Designing a minibinder against UPF0102 protein EBU82_01130

The binder covers a surface of the Bacteroidota protein EBU82_01130, a UPF0102 family member, made of a sheet edge, the adjoining sheet face, part of a helix and nearby loops. All structures and binding outcomes here come from computer prediction, and none has been measured.

Target, possibly one domain of the protein: MLETGKWGEQQAADFLTDKGYTILTRNYRHQKAEIDLIAQSGNWIIAVEVKTRTGKQMEDPFRAITKTKQRLLIKAINEYVRSWPSPVEVRMDAISIVHHQNEVFIQHIEDAFPAF

Starting binder: MSRRRRRNRRRRRRRRRITFYFYTRVPGGGGDKKSKKTYFYVKLSPEEISAIRKFLKSIPPDEFFKILSEFLRRLAAQ

Folding the sequences together gives this model.
């Protein structure tokens, strides 16, 4: 079974790897929050939200994440980094993917909302 | 002015770093092979982001990809 969301997460992971990121974890869960990808770039630990569209509409990568979801994601990434051996910076990114026929368009927004 | 108001004002005016990345999957390759890959790194103002959001809401994917392909073809011809 191949789901659009799983395919999209793999495309996002490949894209980030091509940019020089390291994928640390996928589908990290903490207290009802799920972070699609956690990646590292230098001293940054980055929570990535992935949105994939294969339908009749383009994806809006700037669509706001609710304040409730933002709080949950921030709690999750902060729990993830609690055990890191040295201080790291935390960043929240968004990736949107549109797949239409054989064409793929990816939009990666760095620092999509504050991590506090 | 409170710290929260100053922070919110700065966030509303700051440019966002965005990567746009485009490729075509090779037919019959099971999705593993990609043709020419193109990407742009940009910093966009709030006004530019608003314009992009309006454009994305107004355009179906097939028209978007036709426009993008023509744009890339014209850049390659320079």
């Amino acid at each position: 079974m191949l789901e659009t969301g799983k395919w999209g997460e793999q495309q996002a992971a490949d894209f980030l790897t091509d940019k020089g990121y390291t994928i640390l974890t996928r589908n990290y869960r903490h207290q009802k929050a799920e972070i699609d990808l956690i990646a590292q770039s230098g001293n940054w630990i980055i929570a990535v939200e992935v949105k994939t569209r294969t339908g009749k509409q383009m994806e809006d990568p700037f669509r706001a994440i609710t304040k409730t979801k933002q709080r949950l994601l921030i709690k999750a990434i902060n729990e993830y980094v609690r055990s890191w051996p040295s201080p790291v910076e935390v960043r929240m990114d968004a990736i949107s993917i549109v797949h239409h026929q054989n064409e793929v368009f990816i939009q990666h927004i760095e620092d999509a909302f504050p991590a506090f | 002015m409170s710290r929260r108001r100053r922070r919110n004002r700065r966030r509303r005016r700051r440019r966002r770093r965005i990567t746009f990345y485009f490729y075509t999957r090779v037919p019959g390759g099971g999705g593993d092979k990609k043709s020419k890959k193109t990407y742009f790194y940009v910093k966009l103002s709030p006004e530019e982001i608003s314009a992009i959001r309006k454009f994305l809401k107004s355009i179906p994917p097939d028209e978007f990809f036709k426009i993008l392909s023509e744009f890339l073809r014209r850049l390659a011809a320079q």

The binder's strand pairs with the target's strand from Val104 to Glu110. Its first helix lies near the target's Pro114, its second near Phe62 and its third near Phe105. Each round alters the running best, initially the starting binder, and is compared with it. Substitutions are carried forward only where stated.

1. Do Lys37 to Glu, in a loop, and Leu56 to Glu, in the second helix, improve binding, or are they a liability? Result: They are a large predicted liability. Position 37 has no stable contact either way. Leu56 rested against the target's Pro61, whereas Glu56 meets Gln57 and hydrogen bonds to the Met58 backbone. The binder shifts, gaining hydrogen bonds elsewhere but losing its hold on the target's Glu110 backbone, Asp111 and Pro114. Charging a nonpolar contact may be responsible, though neither substitution is tested alone.

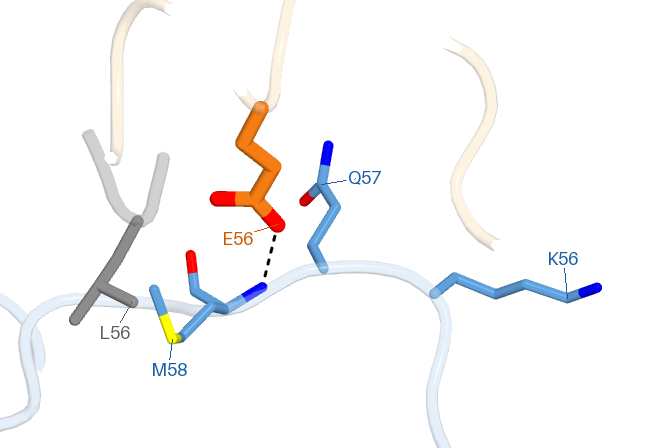
Leu56 to Glu near the target's Lys56, Gln57 and Met58, with the old binder overlaid on the new pose, the old side chain gray, the new one orange and target residues blue. Throughout, dashed lines are the polar contacts of just the one model drawn; the discussion ignores those that don't recur across predictions.

2. Is the variant with Arg7 to Met and Arg11 to Lys, both in the first helix, an upgrade or a downgrade? Result: A predicted downgrade. Neither residue at position 7 engages the target consistently, and Lys11 keeps the arginine's charge and its contact with the target's Pro114. The contacts leave the loss unexplained.

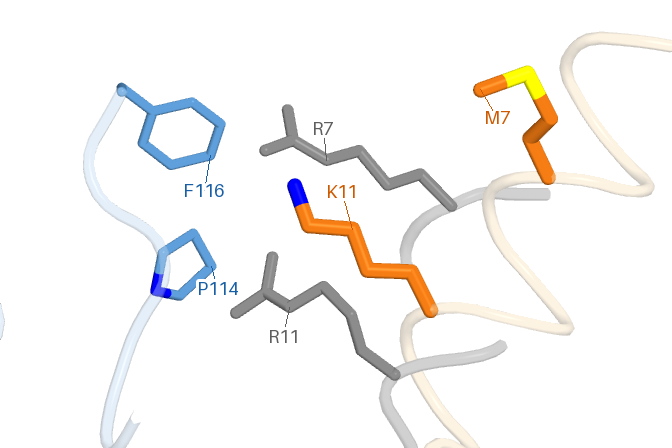
Arg7 to Met and Arg11 to Lys, with the target's Pro114 and Phe116.

3. Does Phe65 to Ile, in the third helix, cost us anything in binding? Result: Yes, the model predicts a loss. The ring lay across the target's Val98, His100, Glu103 and Phe105, while isoleucine only grazes Val98. A shorter, branched side chain seems unable to span this patch.

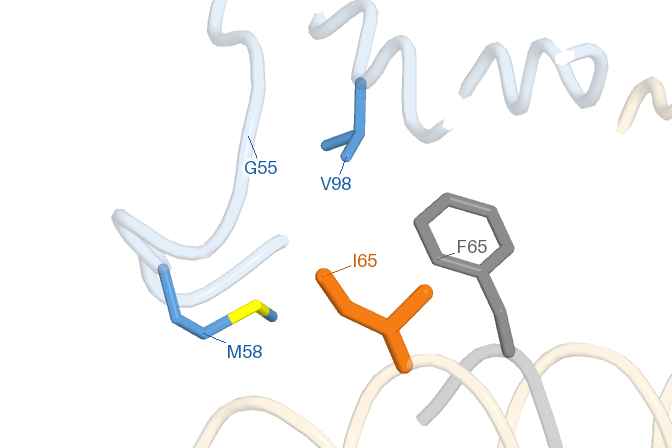
Phe65 to Ile near the target's Gly55, Met58 and Val98, with the old binder overlaid on the new pose.

4. Does Phe20 to Leu, in the pairing strand, improve binding, or is it a liability? Result: It is a large computed liability. Leucine still meets the target's Gln107 but gives up Phe105, and the binder's Tyr39 newly touches the target's Phe15. Losing the contact between aromatic rings probably outweighs that gain.

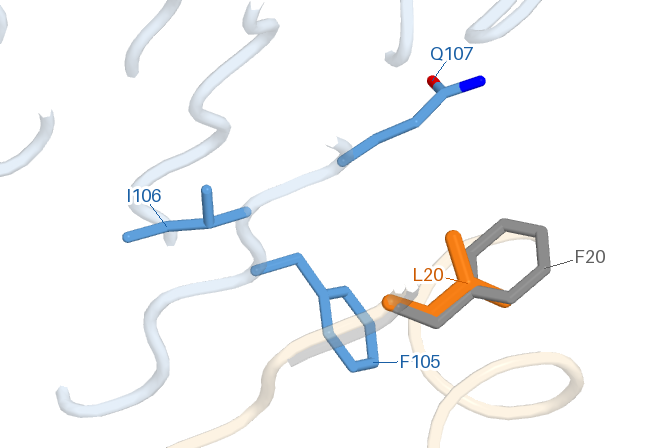
Phe20 to Leu beside the target's Phe105, Ile106 and Gln107.

5. Is the Arg7 to Val variant an upgrade or a downgrade? Result: A downgrade, by prediction. Neither side chain has a lasting target contact, and the binder's Phe64 actually gains one with the target's Val98. The contacts offer no explanation, although both replacements tried here remove a positive charge.

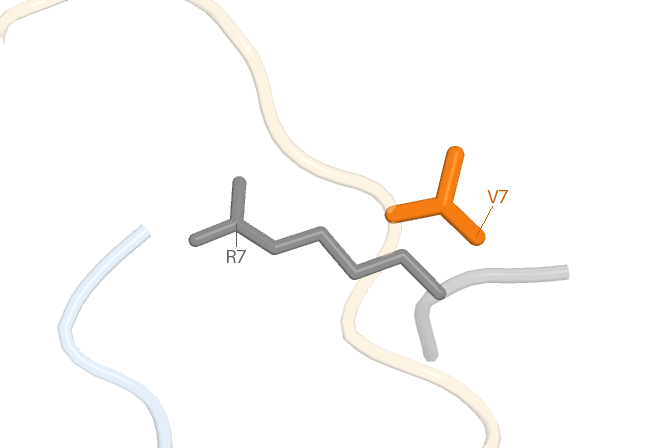
Arg7 to Val, with the old binder overlaid on the new pose and no target residue near enough to draw.

6. Does Lys57 to Glu, in the second helix, cost us anything? Result: No, it is predicted to gain binding and joins the running best. Lysine only brushed the target's Asp60, and glutamate sits against it despite their like charges. The binder's Arg53 trades its salt bridge to Asp60 for a hydrogen bond to Gln107. The binder's Arg16 and Ile49 reach the target's Asp111 and Ile109, respectively, while its Arg11 leaves Pro114. The benefit plausibly comes from this rearrangement, since neighboring acids should repel.

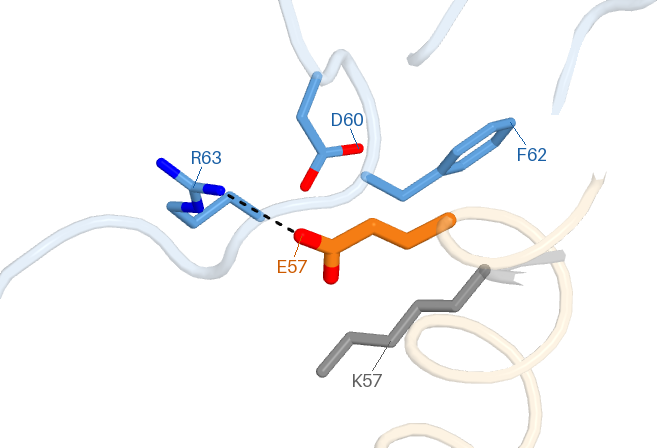
Lys57 to Glu beside the target's Asp60, Phe62 and Arg63.

7. Does Arg16 to Trp, at the start of the pairing strand, help or hurt? Result: It hurts predicted binding badly. Arginine touched the target's Ile109 and Asp111 and hydrogen bonded to the Asp111 backbone. Tryptophan contacts Phe62 and Ala112 instead. The binder's Arg17 gains a salt bridge with the target's Glu110, but its Arg53 loses hydrogen bonds to Phe62 and Gln107. This acidic stretch appears to suit a flexible, positive hydrogen bond donor better than a bulky ring.

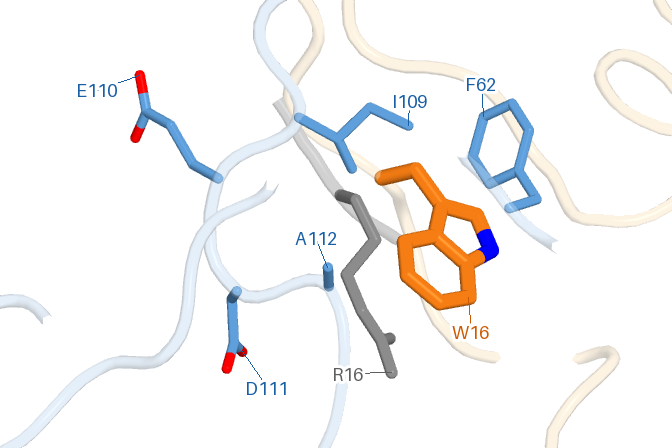
Arg16 to Trp among the target's Phe62, Ile109, Asp111 and Ala112.

8. Is the variant with Arg14 to Gln, in the loop before the strand, and Arg16 to Leu an upgrade or a downgrade? Result: A steep downgrade in the model. Gln14 loses the salt bridge with the target's Asp111, and Leu16 retains only the Ile109 contact. The binder shifts, and its Arg53 leaves the target's Gln107 and Ile109. Releasing Asp111 is a likely cause, but the substitutions cannot be separated.

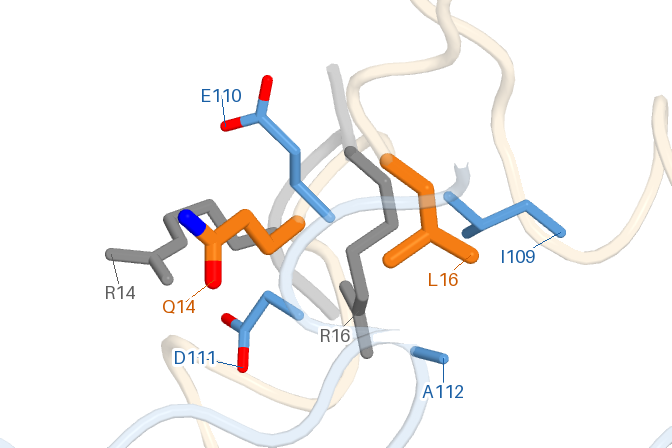
Arg14 to Gln and Arg16 to Leu near the target's Ile109, Glu110 and Asp111.

9. With Glu57 in place, does Phe65 to Ile cost us anything? Result: Yes, predicted binding falls again. This time isoleucine reaches the target's Val98, His100 and Glu103, but misses the ring's contacts with Val104 and Phe105. The binder's Phe22 picks up Phe105, apparently without making up the difference.

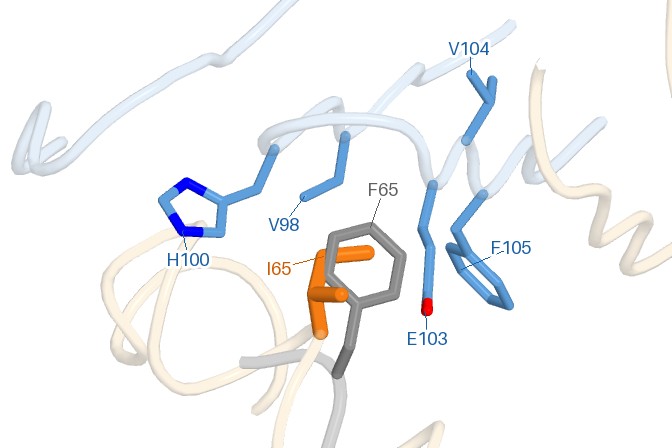
Phe65 to Ile beside the target's Val98, His100, Glu103 and Phe105.

10. Do Arg11 to His and, in the strand, Tyr23 to Val improve binding, or are they a liability? Result: They are a large predicted liability. His11 replaces a salt bridge to the target's Asp111 with hydrogen bonds and touches Phe113 and Pro114. Val23 keeps the backbone pairing with the target's Val104 but loses the side chain contact there and the hydrogen bond to Gln11. The binder's Thr24 and Arg25 also lose contacts, suggesting that this end of the strand loosens, though either substitution could be responsible.

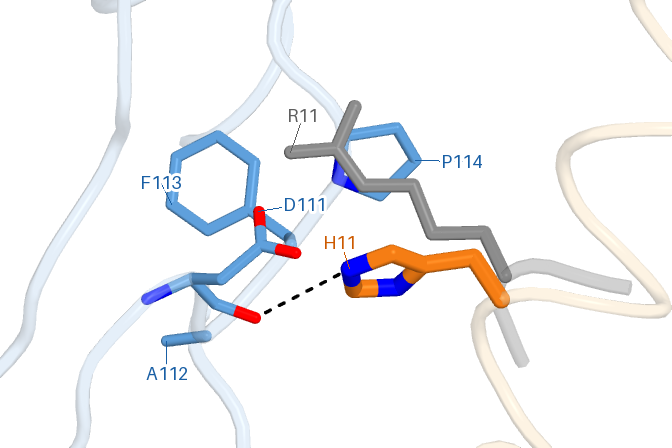
Arg11 to His near the target's Asp111, Phe113 and Pro114, with the old binder overlaid on the new pose.

11. Is the variant with Arg25 to Tyr, just past the strand, and Arg53 to Met, in the second helix, an upgrade or a downgrade? Result: A severe predicted downgrade. The model cannot place this binder reliably, so its new contacts are unknown. Arg25 had hydrogen bonded to the target's His99, and Arg53 to Gln107 and the backbone of Phe62 and Arg63. Removing these donors together may undo the fit.

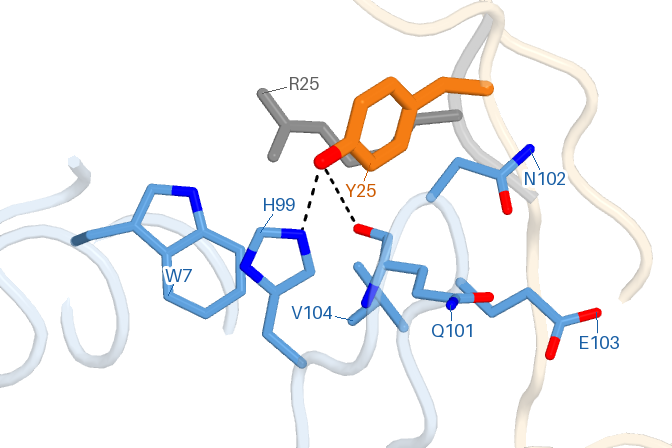
Arg25 to Tyr, with the target's Trp7, His99, Asn102 and Val104.

12. Does Phe65 to Gly cost us anything? Result: Yes, modelled binding drops. Lacking a side chain, glycine only skims the target's Glu103. The binder's Phe22 gains the target's Val104 and Phe105, while its Arg53 loses Phe62 backbone, Gln107 and Ile109 contacts. The uncovered patch probably matters, and glycine can also destabilize a helix.

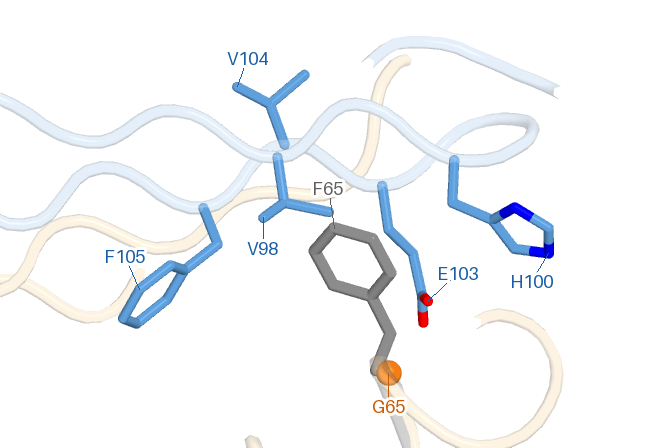
Phe65 to Gly beside the target's Val98, His100, Glu103 and Phe105.

13. Do Phe22 to Lys, in the strand, and Val26 to Gly, in the following loop, improve binding, or are they a liability? Result: They improve predicted binding, and both join the running best. Phe22 merely leaned on the target's Glu103, whereas lysine forms a salt bridge with it. The binder's Tyr39 also reaches the target's Lys19. Position 26 stays out of steady contact. Charge matching is the natural inference, but glycine's flexibility could contribute.

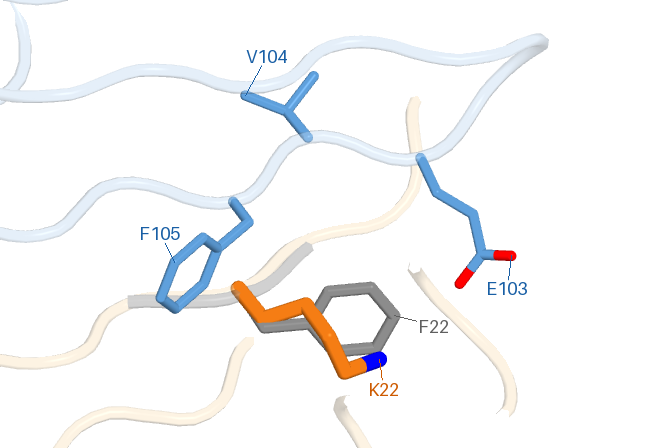
Phe22 to Lys beside the target's Glu103, Val104 and Phe105.

14. Is Tyr21 to Ile, in mid-strand, an upgrade or a downgrade? Result: A large computed downgrade. Isoleucine keeps the same target partners, Phe15 and Ile106, and the backbone pairing. Elsewhere, the binder's Arg25 gains the target's Trp7, its Tyr39 loses Lys19, and its Arg53 loses Ser96 and Ile109. The contacts do not fully explain the drop, though a broad ring may cover Phe15 better.

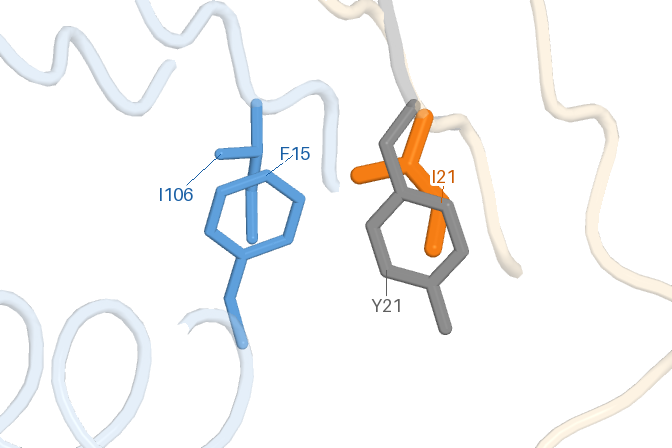
Tyr21 to Ile against the target's Phe15 and Ile106.

15. Do Arg53 to Leu and Phe65 to Lys cost us anything? Result: Yes, predicted binding falls sharply. No trustworthy placement emerges for this variant. Leucine cannot supply the arginine's hydrogen bonds to the target's Ser96 and Phe62 backbone, and lysine puts a charge where the ring met Val98 and Phe105. Either loss could contribute.

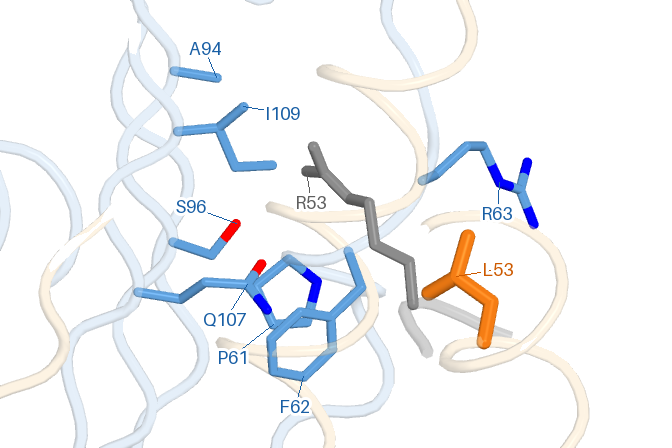
Arg53 to Leu near the target's Phe62, Ser96, Gln107 and Ile109, with the variant overlaid on the earlier pose.

16. Does Ile18 to Val, in the strand, improve binding, or is it a liability? Result: It improves binding in the model and joins the running best. Both residues touch the target's Gln107 and Ile109. The binder's Tyr39 leaves the target's Lys19, and its Arg53 releases Ser96, so the contacts do not explain the gain. Valine suits strands, and its smaller size may ease the fit.

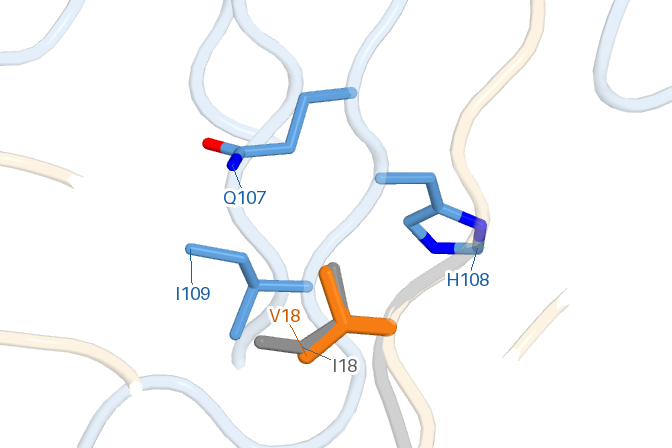
Ile18 to Val beside the target's Gln107, His108 and Ile109.

17. Is the Phe65 to Leu variant an upgrade or a downgrade? Result: A predicted downgrade. Leucine keeps the target's Val98, His100 and Glu103 and adds His99, but misses Val104 and Phe105. The binder's Phe64 and Leu72 also lose the target's Val98 and Phe105, respectively. As with isoleucine, being nonpolar seems insufficient without the ring's reach.

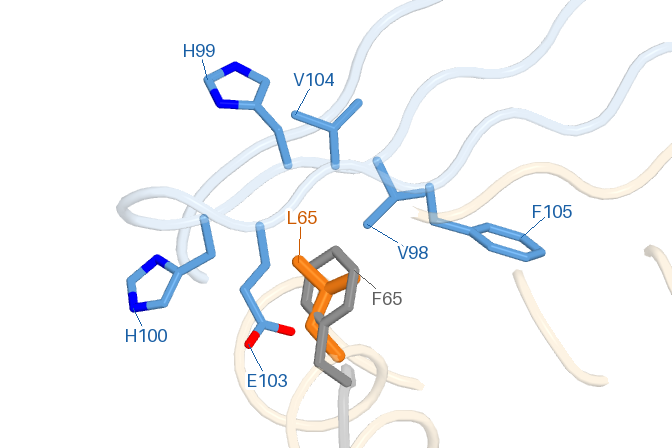
Phe65 to Leu among the target's Val98, His99, His100 and Phe105.

18. Do Arg17 to Tyr, in the strand, and Leu68 to Arg, in the third helix, cost us anything? Result: Yes, the expected loss of binding is large. Tyr17 preserves the backbone pairing and contact with the target's Glu110, and Arg68 still touches Phe105. The binder's Tyr41 gains a hydrogen bond to Glu110 as its Arg16 loses touch with it. These small changes explain little. Removing a positive charge beside an acid, or adding one against a nonpolar patch, could be the cause.

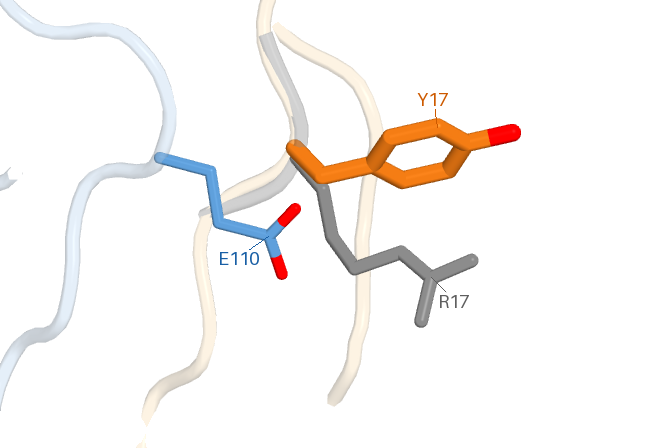
Arg17 to Tyr beside the target's Glu110.

19. Do Arg12 to Gln, in the first helix, and Leu68 to Ala improve binding, or are they a liability? Result: Neither; the prediction is about neutral, and the running best stays. Gln12 keeps the target's Pro114, and Ala68 keeps Phe105. The retained contacts suggest that neither position needs its full original side chain, although opposing effects could cancel.

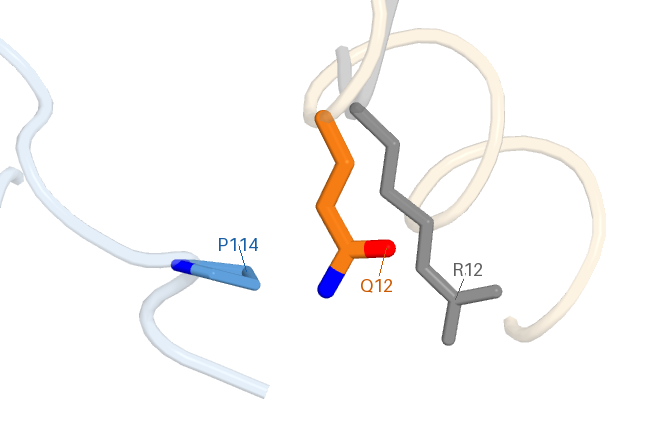
Arg12 to Gln beside the target's Pro114.

The best design overall comes from round 16 and carries Ile18 to Val, Phe22 to Lys, Val26 to Gly and Lys57 to Glu. It is predicted to bind far better than the starting binder, with a confidently modelled interface.

Final binder: MSRRRRRNRRRRRRRRRVTFYKYTRGPGGGGDKKSKKTYFYVKLSPEEISAIRKFLESIPPDEFFKILSEFLRRLAAQ

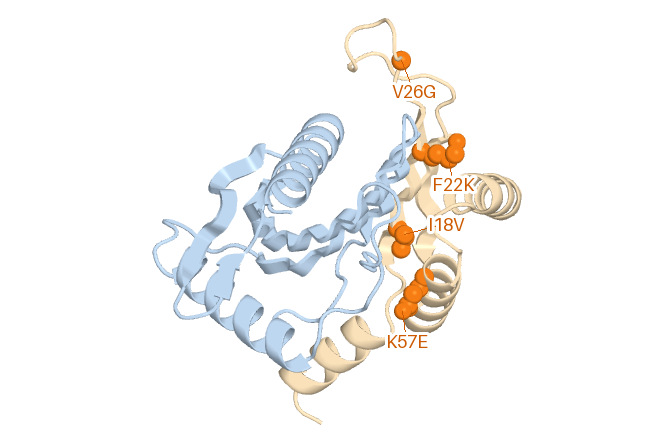
The whole final complex, with the target pale blue, the binder pale orange and the changed side chains as orange spheres.

The predictions favor a binder strand paired with the target's edge from Val104 to Glu110, with aromatic residues on both faces: Phe20 against the target's Phe105, and Tyr21 against its Phe15 and Ile106. The binder's Phe65 should span the target's Val98 to Phe105 patch. Smaller nonpolar replacements lower predicted binding at all these positions, whereas binder position 18 prefers valine to isoleucine.

Around this core, the predictions favor positive, hydrogen bonding side chains. The binder's Arg16 by the target's Asp111 has direct support, as does its Arg7, which forms a salt bridge with the target's Glu89 in the final model. Evidence for the binder's Lys22 opposite Glu103, Arg11 by Asp111, Arg25 by His99 and Arg53 by the Phe62 backbone comes only from paired substitutions, as does that for Tyr23. Binder position 57 is an exception, preferring glutamate to lysine despite the target's nearby Asp60.

The predictions argue against shrinking the core rings or stripping away those arginines and, less firmly, against charging the binder's Leu56 or Leu68, which both touch the target's Phe105 in the final model.